Q: What chemical problem does this site on the DUF4390 domain-containing protein from a Spirochaetaceae bacterium pose?

A: A binder must cover exposed tyrosine, proline and leucine side chains while accommodating the charged arginines and glutamate beside them. All structures and binding outcomes here are computational predictions, with no assay behind them.

Q: Here is the target: MRYRVVLLGIVLLVSAALWGQNQTVPRGFRAIQLGLPLEEVQQLLIEDSNFSYRGDPDVSLLPASGNRVIESGGYTFIRRAWFQFRDEALFSITLALNPDELDHYGMYTALVERYGEPLSLSPRIVVWESEQTRLTLERPLTVKYVDRAGFDELLEQGRLQESVRELSRRQFIDQF

And the starting minibinder: SISVSELGFLDALYRIFFGGEDPDEVLVELSKKIKGISREELLELKRRMEKAKSEEERLDIADDFFKKVEERLEQ

Modelled complex:
Amino acid sequence: MRYRVVLLGIVLLVSAALWGQNQTVPRGFRAIQLGLPLEEVQQLLIEDSNFSYRGDPDVSLLPASGNRVIESGGYTFIRRAWFQFRDEALFSITLALNPDELDHYGMYTALVERYGEPLSLSPRIVVWESEQTRLTLERPLTVKYVDRAGFDELLEQGRLQESVRELSRRQFIDQF
Amino acid sequence: SISVSELGFLDALYRIFFGGEDPDEVLVELSKKIKGISREELLELKRRMEKAKSEEERLDIADDFFKKVEERLEQ
């Protein structure tokens, strides 16, 4: 009797340990990885069915920095995406997801199941990190991959996480 | 960092704030582990969330409560 209870407890503990393994935060979305050069990201966007990438019309320069950015449309699940380059390498990926097809809580539970306990959790932003990548889930329904070393460098220089926001503001203002 | 039990509690708060669900027995049991947060307190915050006029107001209410919870967890 008692040895069967102990054996069941041991099996449950081992099973829980096996099921509790989480994947490392990836360095990017699907084949599109941080660190890649612009030309390779362009080819990958052409090949990825999530994006309605048009080619050179979707490529622009950030006015303040001169850094390249790709702004692509998407289809069912992605409303829009931004690929920001720094030092000739992909620095960040921003995916604005479609709230008609996905919800924030569903994304939250999926990412927790995949990557485990977040580094920080709040109503507006959830953060996971690996050694090389900062992954965030934000409201409104946005997923970001950012090069961790580059992100830390910008924070050290007194710059806040305004790079993507500045891009959006400048792109909008440029339409007037 | 956040423990497994703390993540489960924050996940349950998310369901209450954004999913429109009532607290269940598991959430009530978890809330007893955090000093000074009662079931009645959670229900009152749910009522505030339901009365909020915008998503921004709901997020502000949730942000304030999450900060309170985090402070109590660190004690």
């Amino acid at each position: 009797m008692r040895y069967r209870v102990v054996l069941l407890g041991i099996v449950l503990l081992v099973s829980a340990a096996l099921w509790g393994q989480n994947q490392t935060v990836p360095r990017g979305f699907r084949a599109i990885q941080l660190g890649l050069p612009l030309e390779e990201v362009q080819q990958l966007l052409i090949e990825d069915s999530n994006f309605s990438y048009r080619g050179d019309p979707d490529v622009s320069l950030l006015p303040a920095s001169g850094n390249r950015v790709i702004e692509s449309g998407g289809y069912t699940f992605i409303r829009r995406a931004w690929f920001q380059f720094r030092d000739e390498a992909l620095f960040s990926i921003t995916l604005a997801l479609n709230p008609d097809e996905l919800d924030h809580y569903g994304m939250y539970t999926a990412l927790v199941e995949r990557y485990g306990e977040p580094l920080s959790l709040s109503p507006r932003i959830v953060v996971w990190e690996s050694e090389q990548t900062r992954l965030t889930l934000e409201r409104p329904l946005t997923v970001k991959y950012v090069d961790r070393a580059g992100f830390d460098e910008l924070l050290e220089q007194g710059r806040l996480q305004e790079s993507v926001r500045e891009l959006s503001r400048r792109q909008f203002i440029d339409q007037f | 960092s956040i423990s497994v039990s703390e993540l489960g509690f924050l996940d349950a708060l998310y369901r209450i704030f954004f999913g429109g669900e009532d607290p269940d027995e598991v959430l009530v049991e978890l809330s007893k582990k955090i000093k000074g947060i009662s079931r009645e307190e959670l229900l009152e915050l749910k009522r505030r969330m339901e009365k909020a006029k915008s998503e921004e107001e709901r997020l502000d209410i949730a942000d304030d409560f999450f900060k309170k919870v985090e402070e109590r967890l660190e004690q």

What does p.Asp11Ala do in the binder's first helix, where the aspartate grazes target Tyr108?

A: It scores above the start and becomes the incumbent. The pose shifts, and alanine lightly touches target Tyr108 and Leu121. Removing a charge beside these hydrophobic groups probably makes them easier to bury.

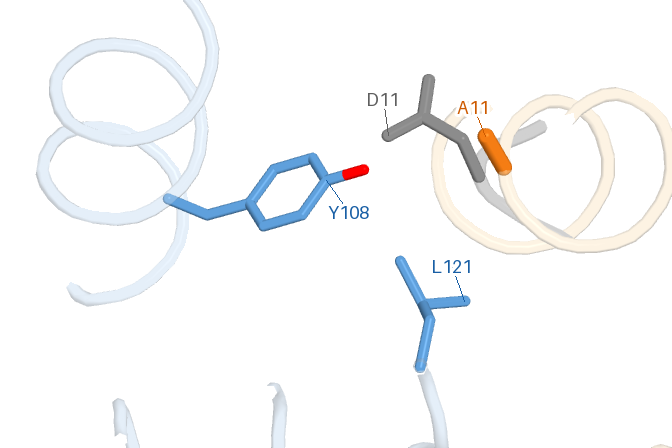
Binder p.Asp11Ala near Tyr108 and Leu121, with the old side chain gray, the new one orange and target residues blue. The close-ups each come from a single predicted structure, whose polar contacts are dashed; some don't hold up in repeat predictions, and the text doesn't count them.

Q: And p.Phe18Leu? This first-helix ring rests on target Pro123 and Arg139.

A: Predicted binding is sharply reduced. Leucine reaches only Pro123, and binder Tyr14 loses its hydrogen bond to Arg139. A flat ring may suit the arginine better.

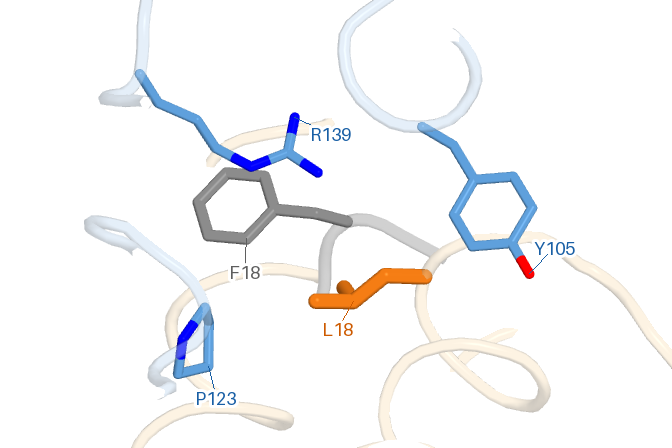
Binder p.Phe18Leu with target Tyr105, Pro123 and Arg139.

Q: What about p.Arg15His/p.Phe18Trp, changing that ring and an arginine that brushes target Tyr105?

A: The variant scores far below the incumbent. The pose moves, neither new residue holds a steady contact, and binder Tyr14 lets go of target Tyr105 and Arg139. Either mutation could be responsible.

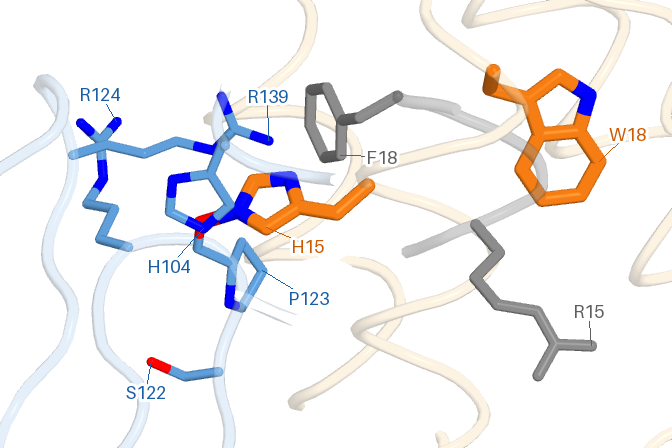
Binder p.Arg15His/p.Phe18Trp with target His104, Pro123, Arg124 and Arg139.

Q: In the binder's fourth helix, Asp63 lies against target Pro123 and forms a salt bridge with Arg124. How does p.Asp63Asn fare?

A: Predicted binding is essentially unchanged, so aspartate stays. Asparagine only skims target Ser122 and Pro123. The bridge seems dispensable, perhaps because binder Glu56 and Asp60 also pair with Arg124.

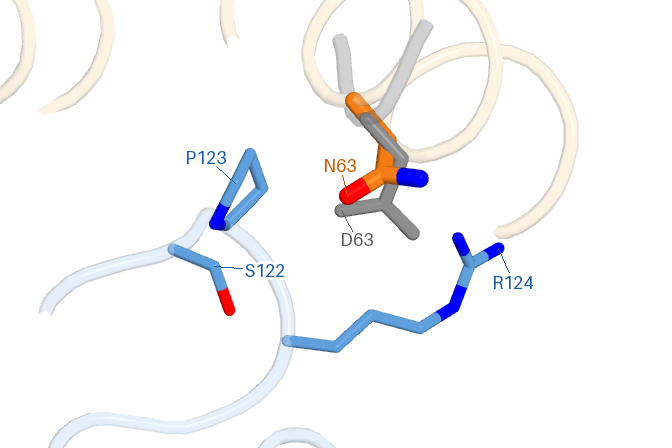
Binder p.Asp63Asn with target Ser122, Pro123 and Arg124.

Q: What of p.Ile2Gln/p.Val4Pro? The loop isoleucine has no steady contact, and the valine grazes target Glu117.

A: This pair outperforms the incumbent in silico and replaces it. Glutamine settles against target Ser120 and Leu121, hydrogen-bonding to the latter's backbone, while proline stays peripheral. The amide may anchor the loop to the strand, and proline may steady the helix's start, but their effects are not separated.

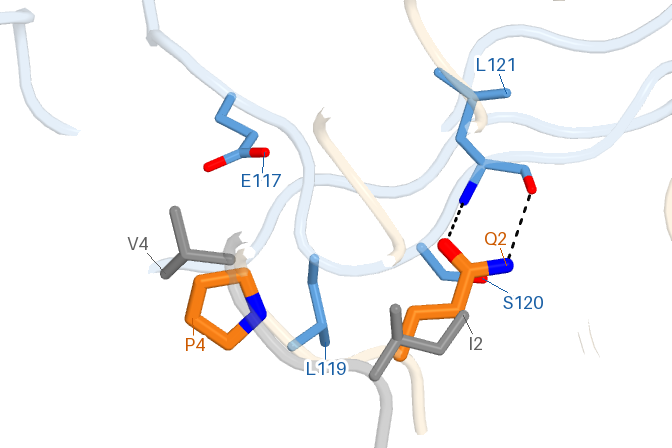
Binder p.Ile2Gln/p.Val4Pro with target Glu117, Ser120 and Leu121.

Q: And p.Leu7Val/p.Glu74Arg? The leucine meets target Glu117, Leu119 and Ser120, while the glutamate sits away from the interface.

A: Predicted binding is improved, and both mutations are carried forward. Valine nestles against target Glu117 and Pro118, and arginine makes no lasting contact. The shorter side chain may fit that loop better, though an indirect effect of the charge reversal remains possible.

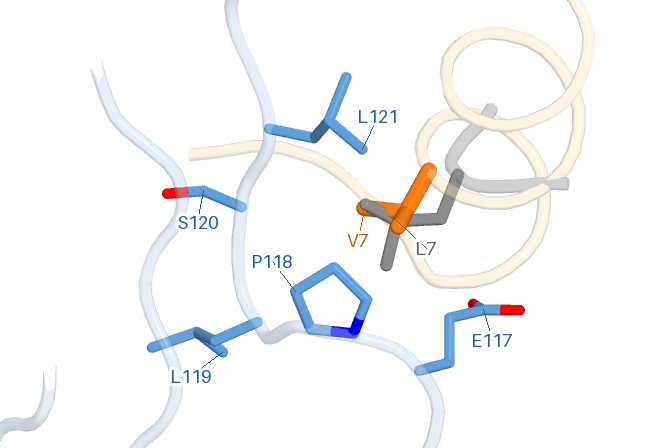
Binder p.Leu7Val beside target Glu117 through Leu121.

Q: Binder Gly8 and Leu10 lightly touch target Glu117 and Leu121, respectively. What follows from p.Gly8Leu/p.Leu10Ser?

A: It scores below the incumbent. Leu8 adds little and Ser10 meets Leu121, but binder Phe66 leaves Leu121 and Tyr14 trades its Arg139 hydrogen bond for bonds to the target backbone. Losing Leu10 may loosen the hydrophobic packing.

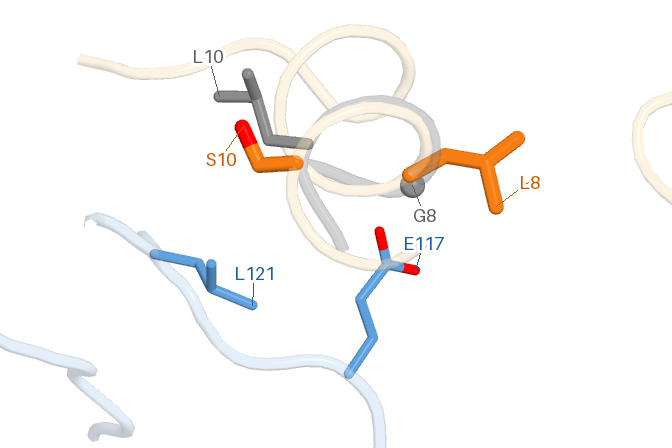
Binder p.Gly8Leu/p.Leu10Ser with target Glu117 and Leu121.

Q: How about p.Val7Thr/p.Phe18Trp? Valine covers target Glu117 and Pro118, and phenylalanine covers Pro123 and Arg139.

A: The pair underperforms in silico. Threonine retains only Pro118, whereas tryptophan keeps the old contacts and adds target Tyr105. Binder Tyr14 loses its Arg139 bond, as in the other position 18 variants, suggesting that phenylalanine helps preserve that arrangement.

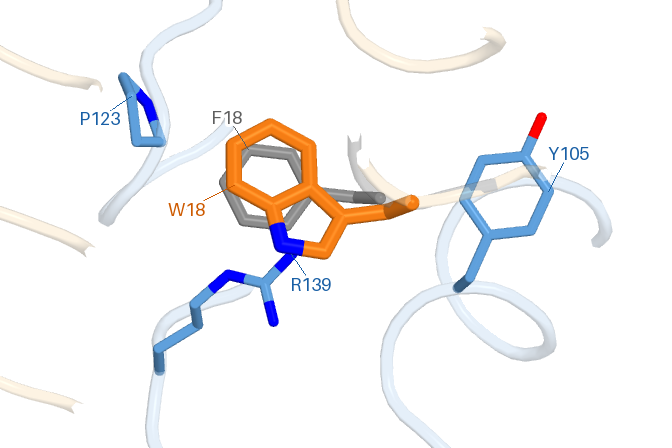
Binder p.Phe18Trp with target Tyr105, Pro123 and Arg139.

Q: What does p.Leu10Tyr/p.Arg15Val do, where the old residues skim target Leu121 and Tyr105?

A: Predicted binding is greatly reduced. Tyrosine presses on Leu121, valine meets target Leu8, outside the site, and binder Glu56 loses its backbone hydrogen bond to target Arg124. These contacts do not clearly explain so large a drop.

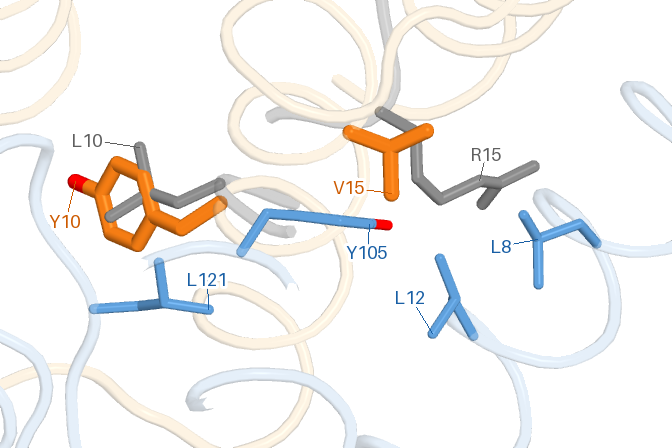
Binder p.Leu10Tyr/p.Arg15Val with target Leu8, Leu12, Tyr105 and Leu121.

Q: Binder Leu59, in the fourth helix, lies against target Arg124 and Arg139. What happens with p.Leu59Glu?

A: It scores far below the incumbent. Glutamate forms a salt bridge with Arg124 and still touches Arg139, but binder Glu56 loses its own bridge. Leucine probably shields the arginines' hydrocarbon stems, where a partly buried charge is costly.

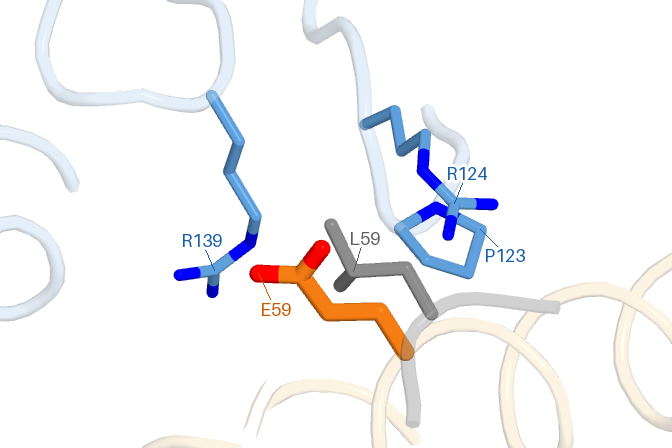
Binder p.Leu59Glu with target Pro123, Arg124 and Arg139.

Q: And p.Gln2Met/p.Phe66Trp? Glutamine bonds to the backbone of target Leu121, and the fourth-helix ring covers Leu121 and Pro123.

A: Predicted binding is reduced. Methionine touches target Ser120 without that bond, while tryptophan bonds to the Leu121 backbone and rests on Ser122 and Pro123. The new bond apparently does not make up for the lost anchor or altered packing.

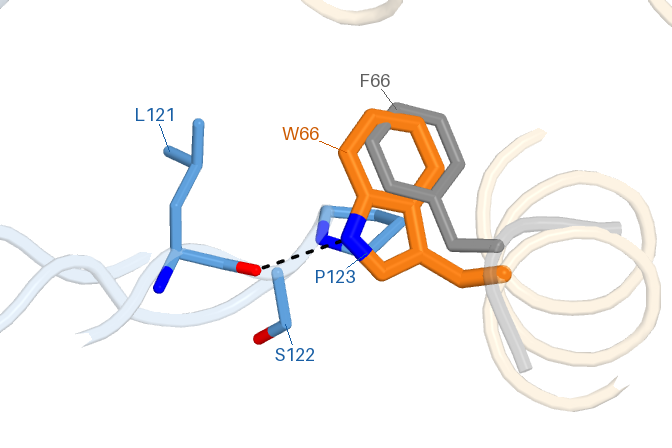
Binder p.Phe66Trp with target Leu121, Ser122 and Pro123.

Q: What about p.Gly19Val/p.Asp63Trp? Glycine grazes target Tyr105, and aspartate contacts Pro123 and Arg124.

A: In silico, it underperforms by a wide margin. No reliable binding arrangement emerges, so new contacts cannot be read. Added bulk at either position might obstruct docking.

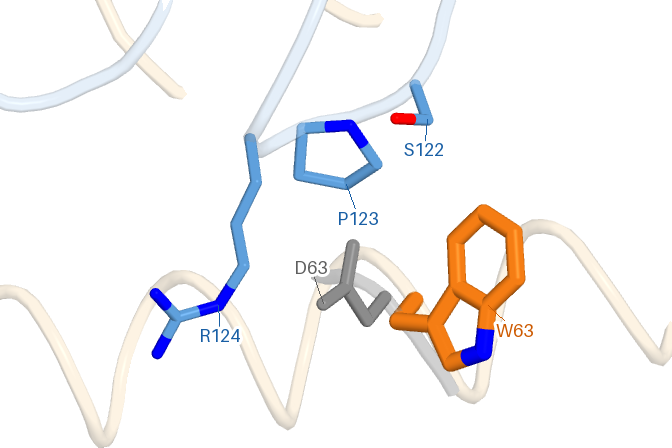
Binder p.Asp63Trp with target Ser122, Pro123 and Arg124.

Q: Binder Gly8 brushes target Glu117, while Tyr14 sits among Tyr105, Tyr108, Leu121 and Val126 and hydrogen-bonds to Arg139. How does p.Gly8Ala/p.Tyr14Ile fare?

A: The variant scores below the incumbent. Alanine remains marginal, and isoleucine keeps the tyrosines and Leu121 but misses Val126 and Arg139. Its shorter reach and lack of a hydroxyl are plausible causes.

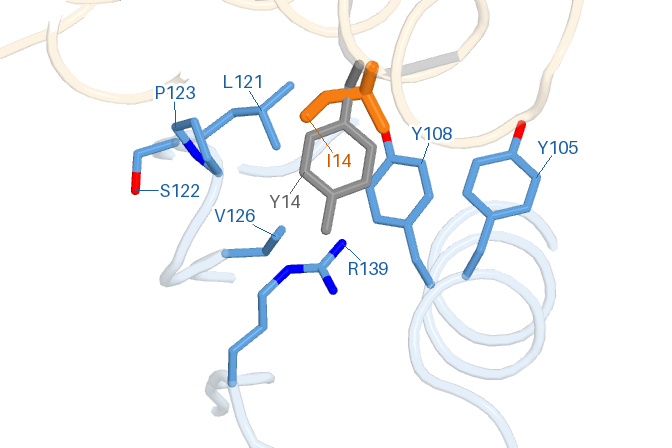
Binder p.Tyr14Ile with target Tyr105, Tyr108, Leu121, Val126 and Arg139.

Q: And p.Pro4Val/p.Leu10Asp, at residues that just reach target Glu117 and Leu121?

A: Predicted binding is much reduced. Valine still grazes Glu117 and aspartate lies against Leu121, while binder Tyr14 leaves target Val126 and Phe66 leaves Leu121. A charge in this hydrophobic cluster is a likely cost, though losing proline may contribute.

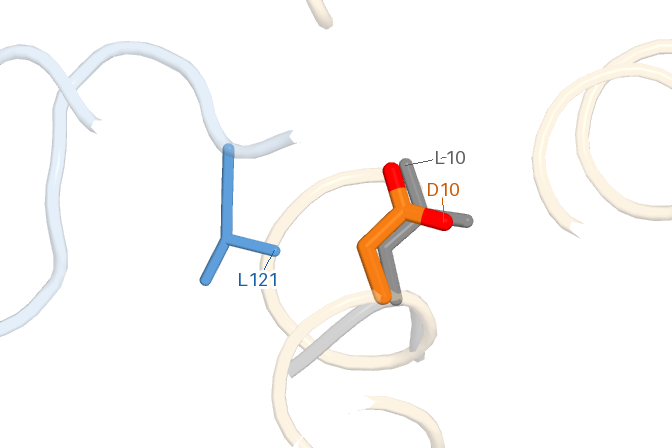
Binder p.Leu10Asp with target Leu121.

Q: What comes of p.Gln2Leu/p.Arg74Ala? Glutamine engages target Ser120 and the Leu121 backbone, and arginine has no steady partner.

A: It falls far below the incumbent's score. Neither replacement holds on to the target. Like methionine, leucine cannot supply the amide's hydrogen bond, but an indirect role for binder Arg74 cannot be excluded.

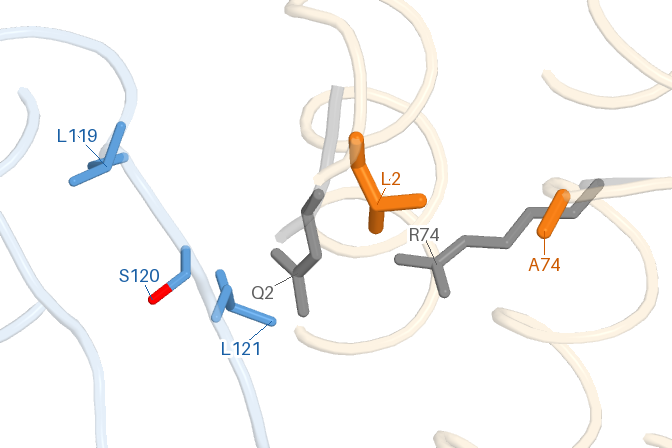
Binder p.Gln2Leu/p.Arg74Ala with target Leu119, Ser120 and Leu121.

Q: How about p.Tyr14Asp/p.Asp63Glu? The tyrosine fills the patch around target Tyr108, and the aspartate pairs with Arg124.

A: This variant heavily underperforms in silico. Asp14 hydrogen-bonds to target Tyr105 and bridges to Arg139, while Glu63 keeps the Arg124 bridge and adds a bond to its backbone. These polar gains probably cannot repay the lost aromatic packing.

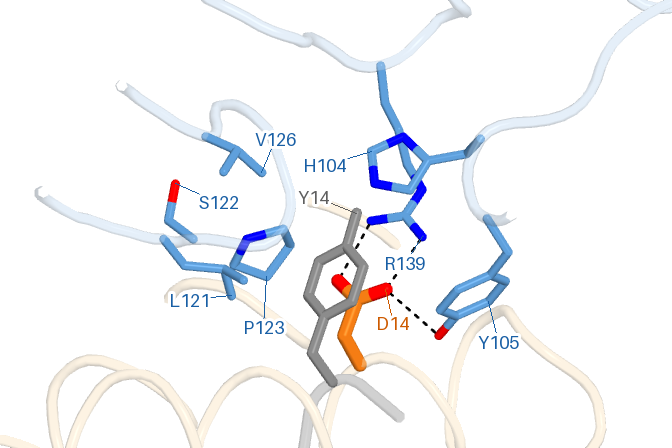
Binder p.Tyr14Asp with target Tyr105, Leu121, Val126 and Arg139.

Q: Binder Glu56 holds target Arg124 through a salt bridge and a backbone hydrogen bond. What does p.Glu56Ile do?

A: It scores about level with the incumbent, which is retained. Isoleucine loses the bridge but keeps the backbone bond. As at position 63, one bridge to Arg124 appears expendable.

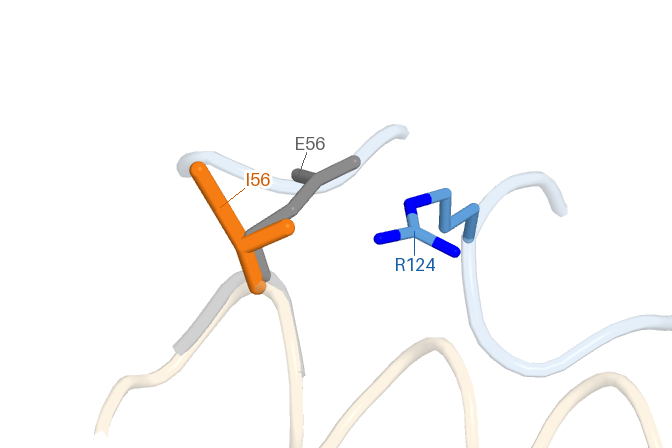
Binder p.Glu56Ile with target Arg124.

Q: Which design is best overall?

A: The one carrying p.Ile2Gln/p.Val4Pro/p.Leu7Val/p.Asp11Ala/p.Glu74Arg, which scores far above the start and has a confidently predicted interface.

Its sequence: SQSPSEVGFLAALYRIFFGGEDPDEVLVELSKKIKGISREELLELKRRMEKAKSEEERLDIADDFFKKVEERLRQ

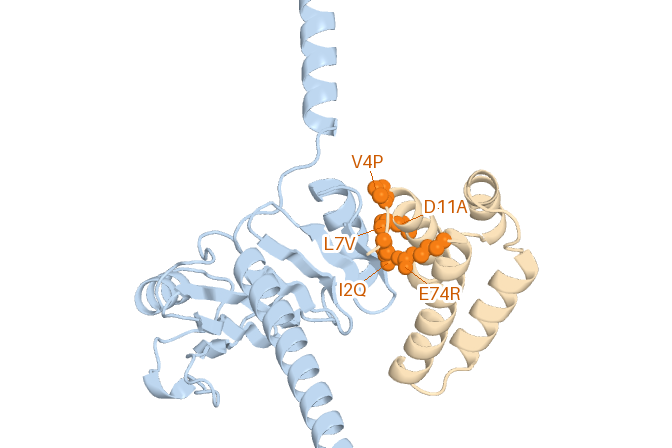
The final complex, with the target pale blue, the binder pale orange and side chains that differ from the start as orange spheres.

Q: What does this target want from a binder?

A: The predictions favor hydrophobic coverage with a few well-placed hydrogen bonds. Binder Tyr14 fills the patch formed by target Tyr105, Tyr108, Leu121 and Val126 and bonds to Arg139. Binder Phe18 and Phe66 cover target Pro123, Leu59 lies along the arginines, and position 11 does better small and uncharged. Paired mutations also suggest keeping the binder's Gln2 amide for the target's Leu121 backbone, compact Val7 for Pro118, and leucine at position 10.

Acidic binder residues at 56, 60 and 63 complement target Arg124, although the bridge from either 56 or 63 can go with little predicted effect. The predictions argue against replacing Phe18, against adding bulk at 19 and 63 together, and against trading hydrophobic packing for charge, most clearly at 59 and probably at 10 and 14, even when a new salt bridge forms.